# Reading a nanobody interface on a CdiI immunity protein

The starting design is a nanobody that rests all three of its binding loops, CDR1 to CDR3, on a largely helical surface of its target, a CdiI immunity protein domain-containing protein from Cytophagia.

Target sequence: MNNSFDNLRVVFNIFSEEYDLTLDQNLGSLELSIKEGYIDELQLKKEIKQALEDPEFQWLDFAIENRLIVYNKANYNNESIKQYFLSLICEFLKVD

Starting nanobody: QVQLVESGGGLVQAGGSLRLSCTASGYISIILRMAWYRQAPGKERELVAAISISGSTDYADSVKGRFTISRDNTKNTVSLQMDSLKPEDTAVYYCNAVELDLDTIEPLDFWGQGTQVTVSS

Backbone model:
Amino acid sequence: MNNSFDNLRVVFNIFSEEYDLTLDQNLGSLELSIKEGYIDELQLKKEIKQALEDPEFQWLDFAIENRLIVYNKANYNNESIKQYFLSLICEFLKVD
Amino acid sequence: QVQLVESGGGLVQAGGSLRLSCTASGYISIILRMAWYRQAPGKERELVAAISISGSTDYADSVKGRFTISRDNTKNTVSLQMDSLKPEDTAVYYCNAVELDLDTIEPLDFWGQGTQVTVSS
Repeated sequence: MNNSFDNLRVVFNIFSEEYDLTLDQNLGSLELSIKEGYIDELQLKKEIKQALEDPEFQWLDFAIENRLIVYNKANYNNESIKQYFLSLICEFLKVD
Repeated sequence: QVQLVESGGGLVQAGGSLRLSCTASGYISIILRMAWYRQAPGKERELVAAISISGSTDYADSVKGRFTISRDNTKNTVSLQMDSLKPEDTAVYYCNAVELDLDTIEPLDFWGQGTQVTVSS
């Protein structure tokens, strides 16, 4: 079990609000990072499961630490970050 | 296992309204998306409307302004309000739900049995 969440940290950084990129461009970067081995997809899925199953996972702190959220930090909380992340999962899994 | 229970179909005059409802039951995990699809005889199944876990919606061009999708996350219920119905809306309407499988982090699709909507002129 990887308690450092190394792969999930990379994912959060890819979707950082600091980049002036579209959602499709950020999804493309994620796909490429997995393809090129910068993200271990199997381990990433284990990290996602661990975070979603942990009621004490600090979604907001994690998002700030990994620069998903940089601006207007007071507008967010653990639940809003969790819900945003689930929407990104929905887009990445091409749920349509 | 998720089961989808649909209601609200039927026969209606052109210009009328119907409300379809679909509830996911037997399931408590994360539902990423709920949607309505339809299939008319001799045609492919097509997306009518979808609503994501965040509340973001998507509509087929042919129904924009006439149909409204809504979702009650506490009941895992999706509804489709269909106003200004036209004969070309005649189809079997299918409820779809996409669950996030927490063991694999993969989507699992579930489908209802379908409900007939018939719009007469």

Residues are numbered sequentially along each chain, not by an antibody scheme. Structures and outcomes here are computed rather than measured, with each change judged by how a prediction model scores the interface.

The binder's Ile30 (CDR1) and Ile53 (CDR2) lie against target Leu86. Also in CDR1, Leu32 covers target Cys90, and Arg33 touches target Val95 and forms a salt bridge with Asp96. In CDR3, Val98, Leu100 and Leu102 meet the target's Val95, Ile89 and Leu52, respectively. Binder Ile105 sits against target Lys45, Ile48 and Lys49, and binder Pro107 against target Leu93 and Val95. Binder Asp103 and Glu106 pair with the target's Lys49 and Lys45, though Asp103 is also near the like charge of target Glu53.

Each mutant is built on the best design so far, the baseline, and compared with it.

## The surface from Leu86 to Val95

What happens when all three loops change at once, in p.Leu32Thr + p.Ile53Tyr + p.Pro107Gln? Computed binding goes down sharply. The original side chains cover target Cys90, Leu86, Leu93 and Val95, and the mutant cannot be placed with confidence. More polar groups may suit these nonpolar partners poorly, but no single replacement can be blamed.

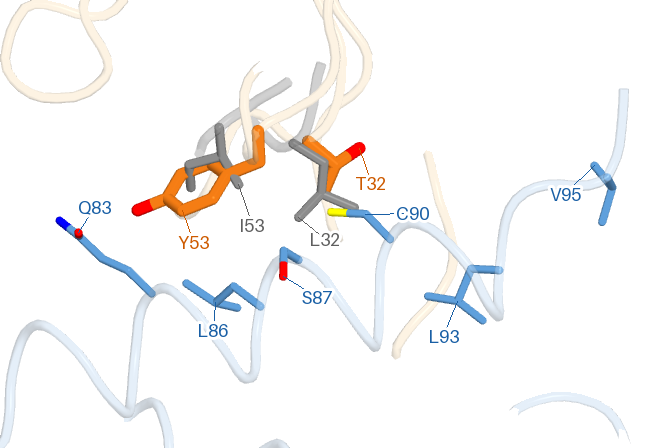
Binder p.Ile53Tyr and p.Leu32Thr near target Gln83, Leu86, Ser87 and Cys90, with old side chains gray, new ones orange and target residues blue. Here and below, any dashes link polar atoms that lie close in one sampled model; only those that persist from model to model count as bonds in the text.

And two smaller side chains in CDR3, p.Glu106Ser + p.Pro107Ala? The pair is predicted to improve binding and becomes the baseline. Ser106 gives up the salt bridge to target Lys45 and only grazes Leu93. Ala107 lies against target Leu93 and Lys94 and makes a backbone-to-backbone hydrogen bond with Leu93. Proline has no amide hydrogen to donate, so freeing this backbone may help. Binder Val98 also shifts from target Val95 to Lys94, and binder Ser54 reaches target Gln83.

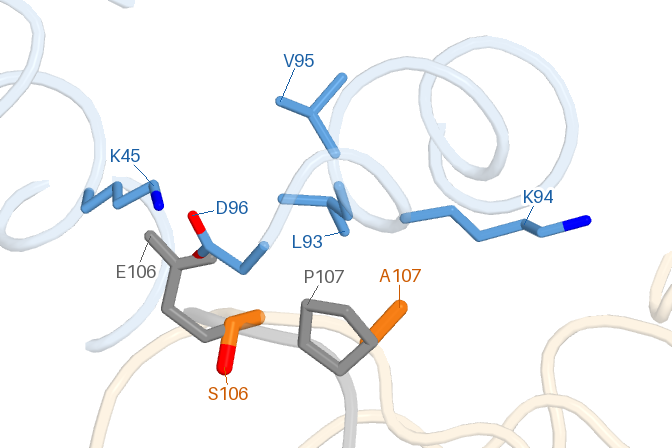
Binder p.Pro107Ala and p.Glu106Ser with target Lys45, Leu93, Lys94, Val95 and Asp96.

## CDR3 at the Lys45–Leu52 helix

Can an isomer stand in, as in p.Ile105Leu? This CDR3 replacement is predicted to be severely damaging. Ile105 contacts target Lys45, Ile48 and Lys49 and has a backbone hydrogen bond to Lys45. Leucine retains only the packing on Lys45 and Ile48, and the binder's Val98 and Ala107 lose their packing against target Lys94. The two residues are equal in size, so the position of the branch probably matters.

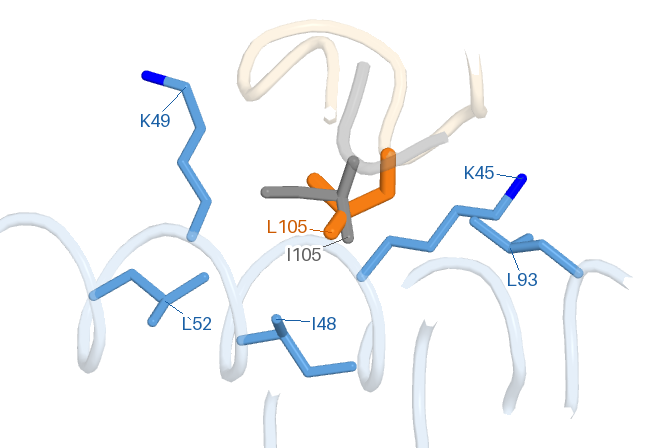
Binder p.Ile105Leu among target Lys45, Ile48, Lys49, Leu52 and Leu93.

How does a negative charge fare nearby, with p.Leu102Glu? It is computed to be favorable and is carried forward. Leu102 had a backbone hydrogen bond to target Lys49, whereas Glu102 only brushes Lys49 and Leu52. Binder Asp103 now bonds to Lys49 instead, Ala107 adds a backbone bond to target Val95, and Leu108 packs against Val95, though Ile53 leaves target Leu86. Glutamate forms no salt bridge, so the gain may come from the loop settling differently.

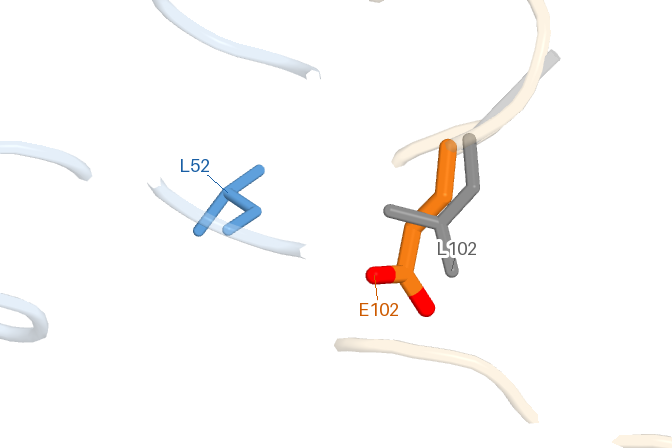
Binder p.Leu102Glu beside target Leu52.

What of p.Arg33Gln + p.Ile53His + p.Ile105Thr, one replacement per loop? The mutant is far inferior by the score, with no reliable placement. In the baseline, Arg33 hardly reaches target Cys90, but Ile53 lies on target Gln83 and Ser87, and Ile105 on the Lys45 helix. Making both isoleucines polar is a plausible cause.

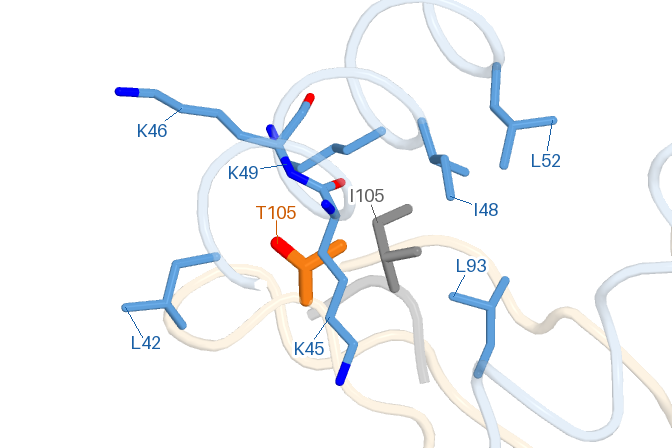
Binder p.Ile105Thr near target Lys45, Ile48, Lys49 and Leu52.

Suppose the threonine comes with a CDR1 change instead, p.Ile30Glu + p.Ile105Thr? Computed binding goes down. Ile30 packed against target Leu86, while Glu30 finds no lasting partner. Thr105 branches like isoleucine but is shorter and polar, and it keeps target Lys45 and Ile48 while losing Lys49 and the backbone bond. Either loss could contribute.

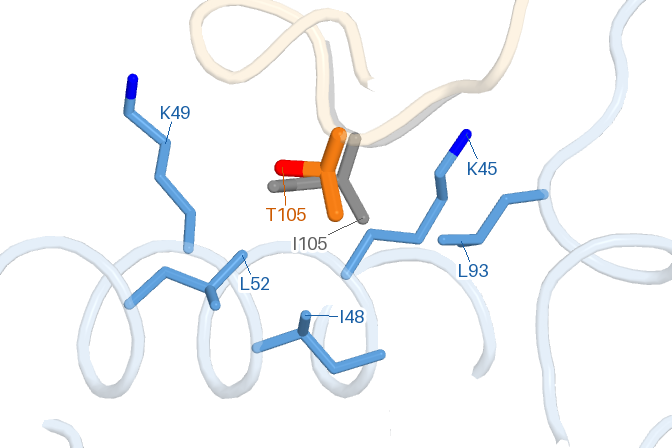
Binder p.Ile105Thr with target Lys45, Ile48, Lys49, Leu52 and Leu93.

## CDR2 and the neighborhood of Val95

What does p.Ile53Val + p.Ser54Arg + p.Ser106Gly do? It is predicted to impair binding greatly, and the docking becomes uncertain. In CDR2, valine shortens the side chain resting on target Gln83 and Ser87, and a long arginine replaces the serine that hydrogen-bonds to Ser87. Crowding there, or extra CDR3 flexibility from glycine, might be responsible.

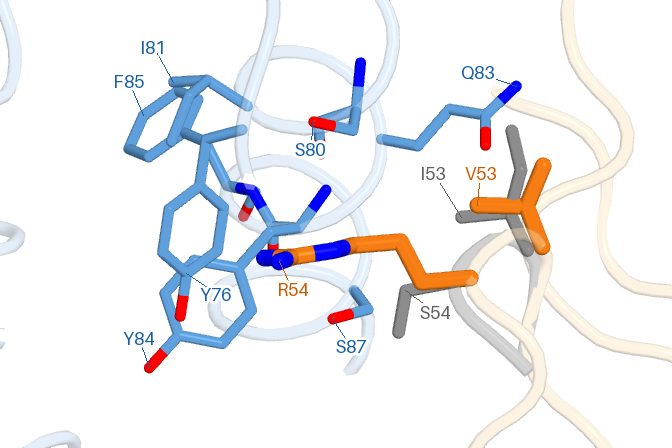
Binder p.Ser54Arg and p.Ile53Val, laid onto the baseline's pose near target Gln83, Tyr84 and Ser87.

Does it matter if the original glutamate returns, through p.Ser106Glu? The reversal is predicted to be tolerated, with essentially no change, and the baseline keeps its serine. Where Ser106 skimmed target Leu93 and Val95, Glu106 packs against Val95, without regaining its salt bridge. Binder Ile105 loses its backbone bond to target Lys45. This tie suggests that Ala107 supplied the earlier gain, although position 102 has changed since.

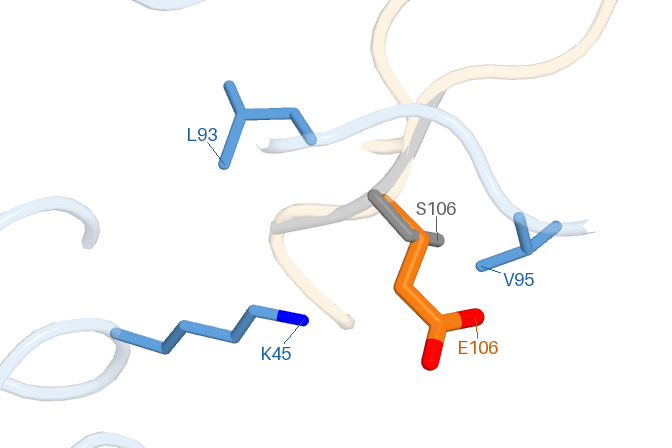
Binder p.Ser106Glu with target Lys45, Leu93 and Val95.

## The Ile48 and Leu52 patch and its surroundings

How about a positive charge in CDR3, p.Ile105Arg? It is computed to be highly unfavorable, leaving no dependable pose. The isoleucine it displaces sits between target Lys45 and Lys49, against Ile48. Arginine would bring a longer, charged side chain to a nonpolar spot flanked by like charges.

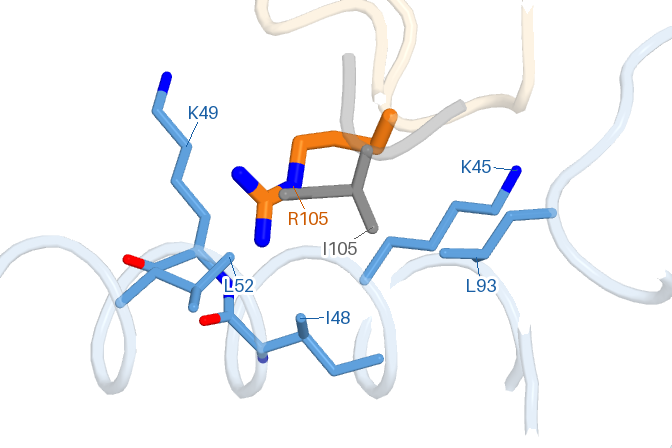
Binder p.Ile105Arg, laid onto the baseline's pose beside target Lys45, Ile48 and Lys49.

What if every incoming residue is hydrophobic, as in p.Leu32Met + p.Glu102Phe + p.Ile105Leu? Computed binding falls steeply, and the complex has no convincing arrangement. The mutant alters Leu32, which covers target Leu86 and Cys90, and puts a ring where Glu102 makes only light contact. Leu105 was already costly alone and may account for much of this.

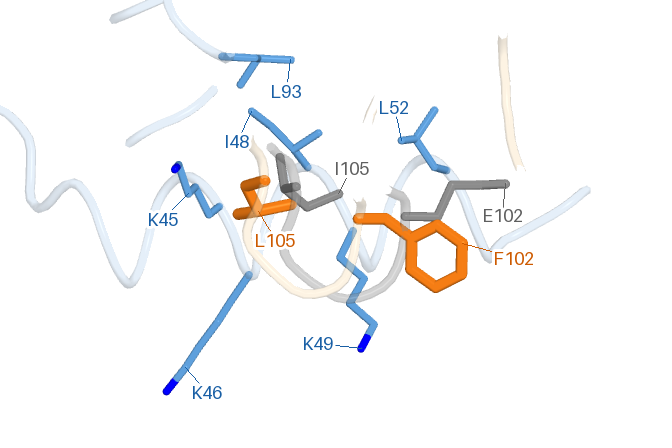
Binder p.Ile105Leu and p.Glu102Phe, laid onto the baseline's pose near target Lys45, Ile48, Lys49 and Leu52.

Where does p.Ile53Thr + p.Ile105Met + p.Ala107Val land? It is much inferior by the score and cannot be positioned reliably. Both isoleucines contribute packing in the baseline, and Ala107 holds its backbone against target Leu93 and Val95. With all three sites altered, their effects cannot be separated.

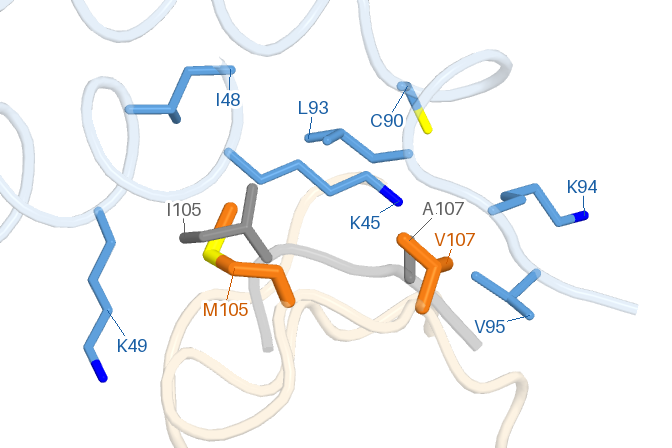
Binder p.Ile105Met and p.Ala107Val with target Lys45, Ile48, Lys49, Leu93, Lys94 and Val95.

And methionine paired with a large CDR1 ring, p.Arg33Trp + p.Ile105Met? This is predicted to be very damaging. Yet Trp33 packs against target Cys90, which arginine scarcely reached, and Met105 adds target Leu52 to Lys45, Ile48 and Lys49. The backbone bond to Lys45 goes, but it also went in the harmless p.Ser106Glu mutant. The contacts do not explain this result.

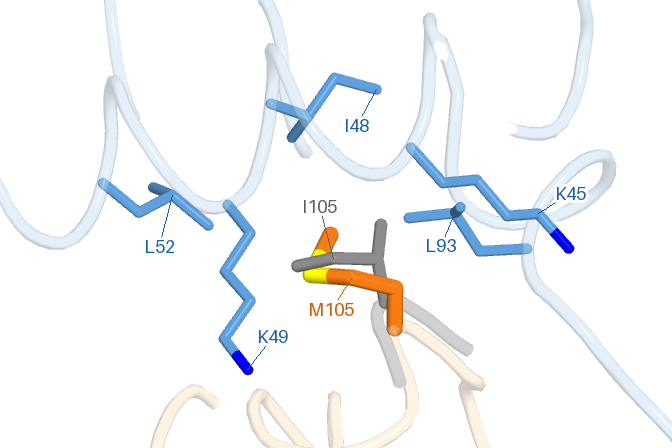
Binder p.Ile105Met among target Lys45, Ile48, Lys49, Leu52 and Leu93.

What follows from p.Ile30Leu + p.Leu100Met + p.Glu102Trp? The combination is computed to be strongly unfavorable, with no settled pose. Ile30 rests on target Leu86, while Leu100 and Glu102 only skim the surface around target Leu52. A light contact need not mean spare room, and tryptophan may disturb the loop's shape.

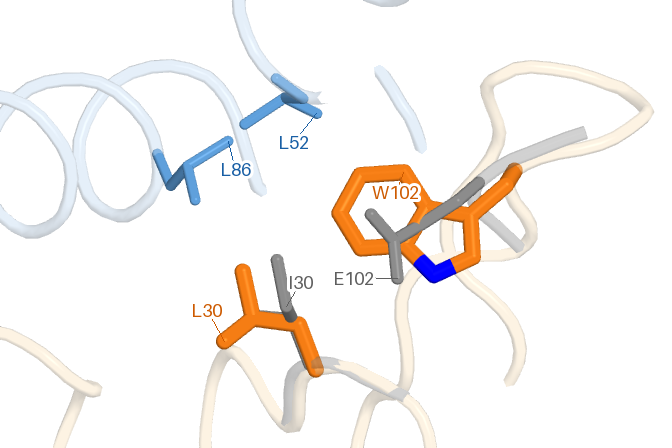
Binder p.Glu102Trp and p.Ile30Leu, laid onto the baseline's pose by target Leu52 and Leu86.

Does that tryptophan behave differently in p.Ile53His + p.Glu102Trp + p.Ser106Met? Computed binding again drops a long way, and the placement is doubtful. Histidine replaces the isoleucine on target Gln83 and Ser87, and two lightly touching CDR3 residues grow. Neither His53 nor Trp102 appears alone in any mutant, so both remain only suspects.

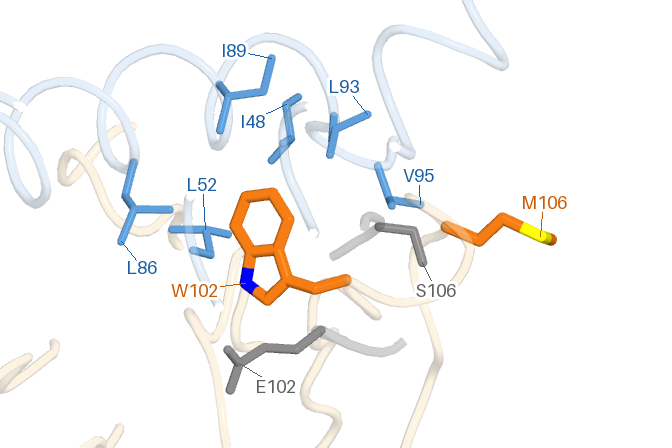
Binder p.Glu102Trp and p.Ser106Met near target Leu52, Leu86, Ile89, Leu93 and Val95.

## Across the two target helices

Is there room for added bulk in CDR1 and CDR3, with p.Ile30Phe + p.Ala107Val? The mutant is predicted to impair binding. Phe30 keeps target Leu86 and adds Lys82. Val107 still packs against target Leu93 and Lys94 but loses both of alanine's backbone hydrogen bonds. Binder Val98 leaves target Cys90 and Lys94, and Asp103 loses its bond to target Lys49. Valine may hold the backbones apart, though phenylalanine could share the blame.

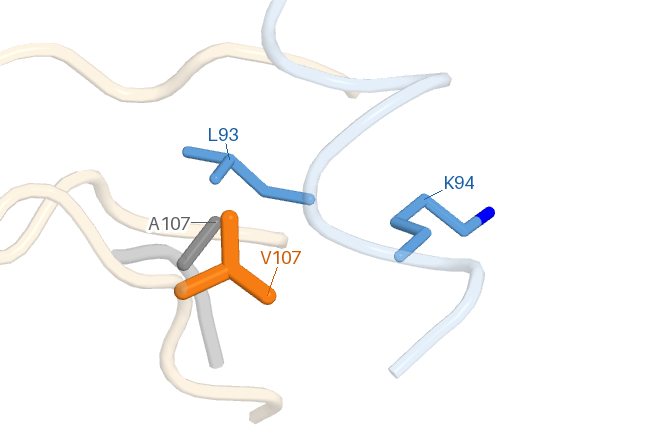
Binder p.Ala107Val beside target Leu93 and Lys94.

What about enlarging one CDR3 residue and shrinking another, p.Leu100Tyr + p.Glu102Gly? The score rates it far inferior, and no trustworthy pose emerges. Leu100 lies just within reach of target Leu52, Leu86 and Leu93, where tyrosine may not fit. Glycine removes Glu102's slight contacts and could loosen the loop.

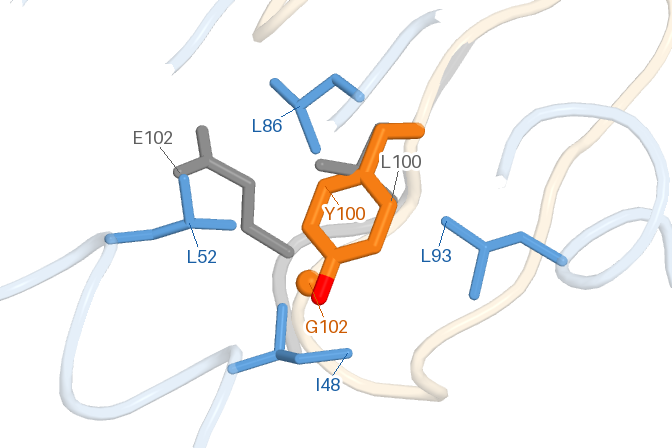
Binder p.Leu100Tyr and p.Glu102Gly, laid onto the baseline's pose near target Ile48, Leu52, Leu86 and Leu93.

How does moving charges around play out, in p.Ser54Asp + p.Glu99Leu + p.Ser106Glu? It is predicted to be advantageous, and all three replacements enter the baseline. Asp54 preserves serine's hydrogen bond to target Ser87 and packs against Gln83, Tyr84 and Ser87. Binder Ile53 regains target Leu86 as Ile30 releases it. Glu106 meets target Val95, much as when it was neutral alone, and position 99 has no steady target contact before or after. Asp54 is the likeliest contributor, but an indirect effect of Leu99 cannot be excluded.

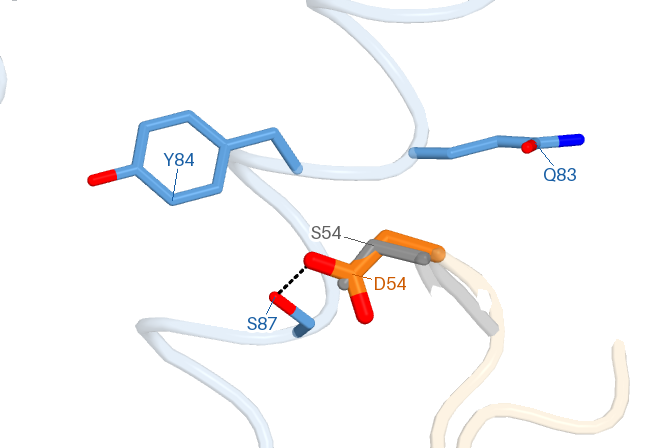
Binder p.Ser54Asp with target Gln83, Tyr84 and Ser87.

What does the largest side chain do in CDR3, as p.Ile105Trp? It is computed to be deeply unfavorable. Ile105 now touches target Lys45, Ile48, Lys49 and Leu93. Tryptophan keeps the first two and reaches Ile89, but loses the others. Binder Asp103 and Ala107 lose their bonds to target Lys49 and Leu93, and Glu106 leaves target Val95, as though the ring pushes the loop out of place.

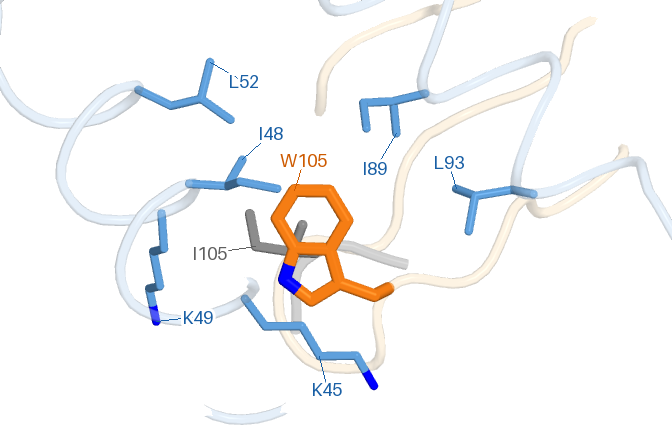
Binder p.Ile105Trp among target Lys45, Ile48, Lys49, Ile89 and Leu93.

## What the target asks of a binder

The best design carries p.Ser54Asp + p.Glu99Leu + p.Leu102Glu + p.Pro107Ala, with position 106 back at glutamate. It is far superior to the start by the score, and its predicted interface is confident.

Final nanobody: QVQLVESGGGLVQAGGSLRLSCTASGYISIILRMAWYRQAPGKERELVAAISIDGSTDYADSVKGRFTISRDNTKNTVSLQMDSLKPEDTAVYYCNAVLLDEDTIEALDFWGQGTQVTVSS

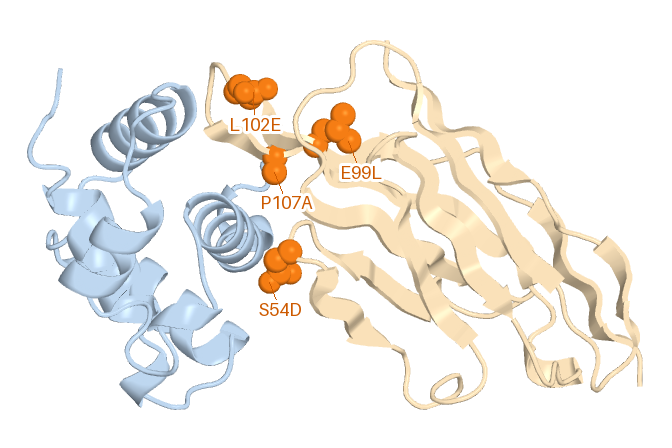
The whole final complex, with the target pale blue, the binder pale orange and side chains that differ from the start as orange spheres.

The predictions favor isoleucine at binder position 105, against target Lys45, Ile48, Lys49 and Leu93. Leucine, arginine and tryptophan each lower computed binding sharply on their own. At 107 they favor a small residue whose backbone can bond with target Leu93 and Val95. Glutamate is preferred to leucine at 102, while 106 accepts serine or glutamate. Binder Asp103 adds a backbone hydrogen bond to target Lys49, and Asp109 a salt bridge to Lys94.

Along the target's Gln83–Cys90 stretch, the favored design uses aliphatic side chains at binder positions 32, 53 and 98, and a short hydrogen-bonding one at 54, although these preferences are not tested singly. The predictions argue against replacing Ile105 and, less certainly, against aromatic rings at 100 and 102 or extra bulk at 107. They favor a close-fitting CDR3 with its backbone bonds intact over larger side chains that merely touch more of the target.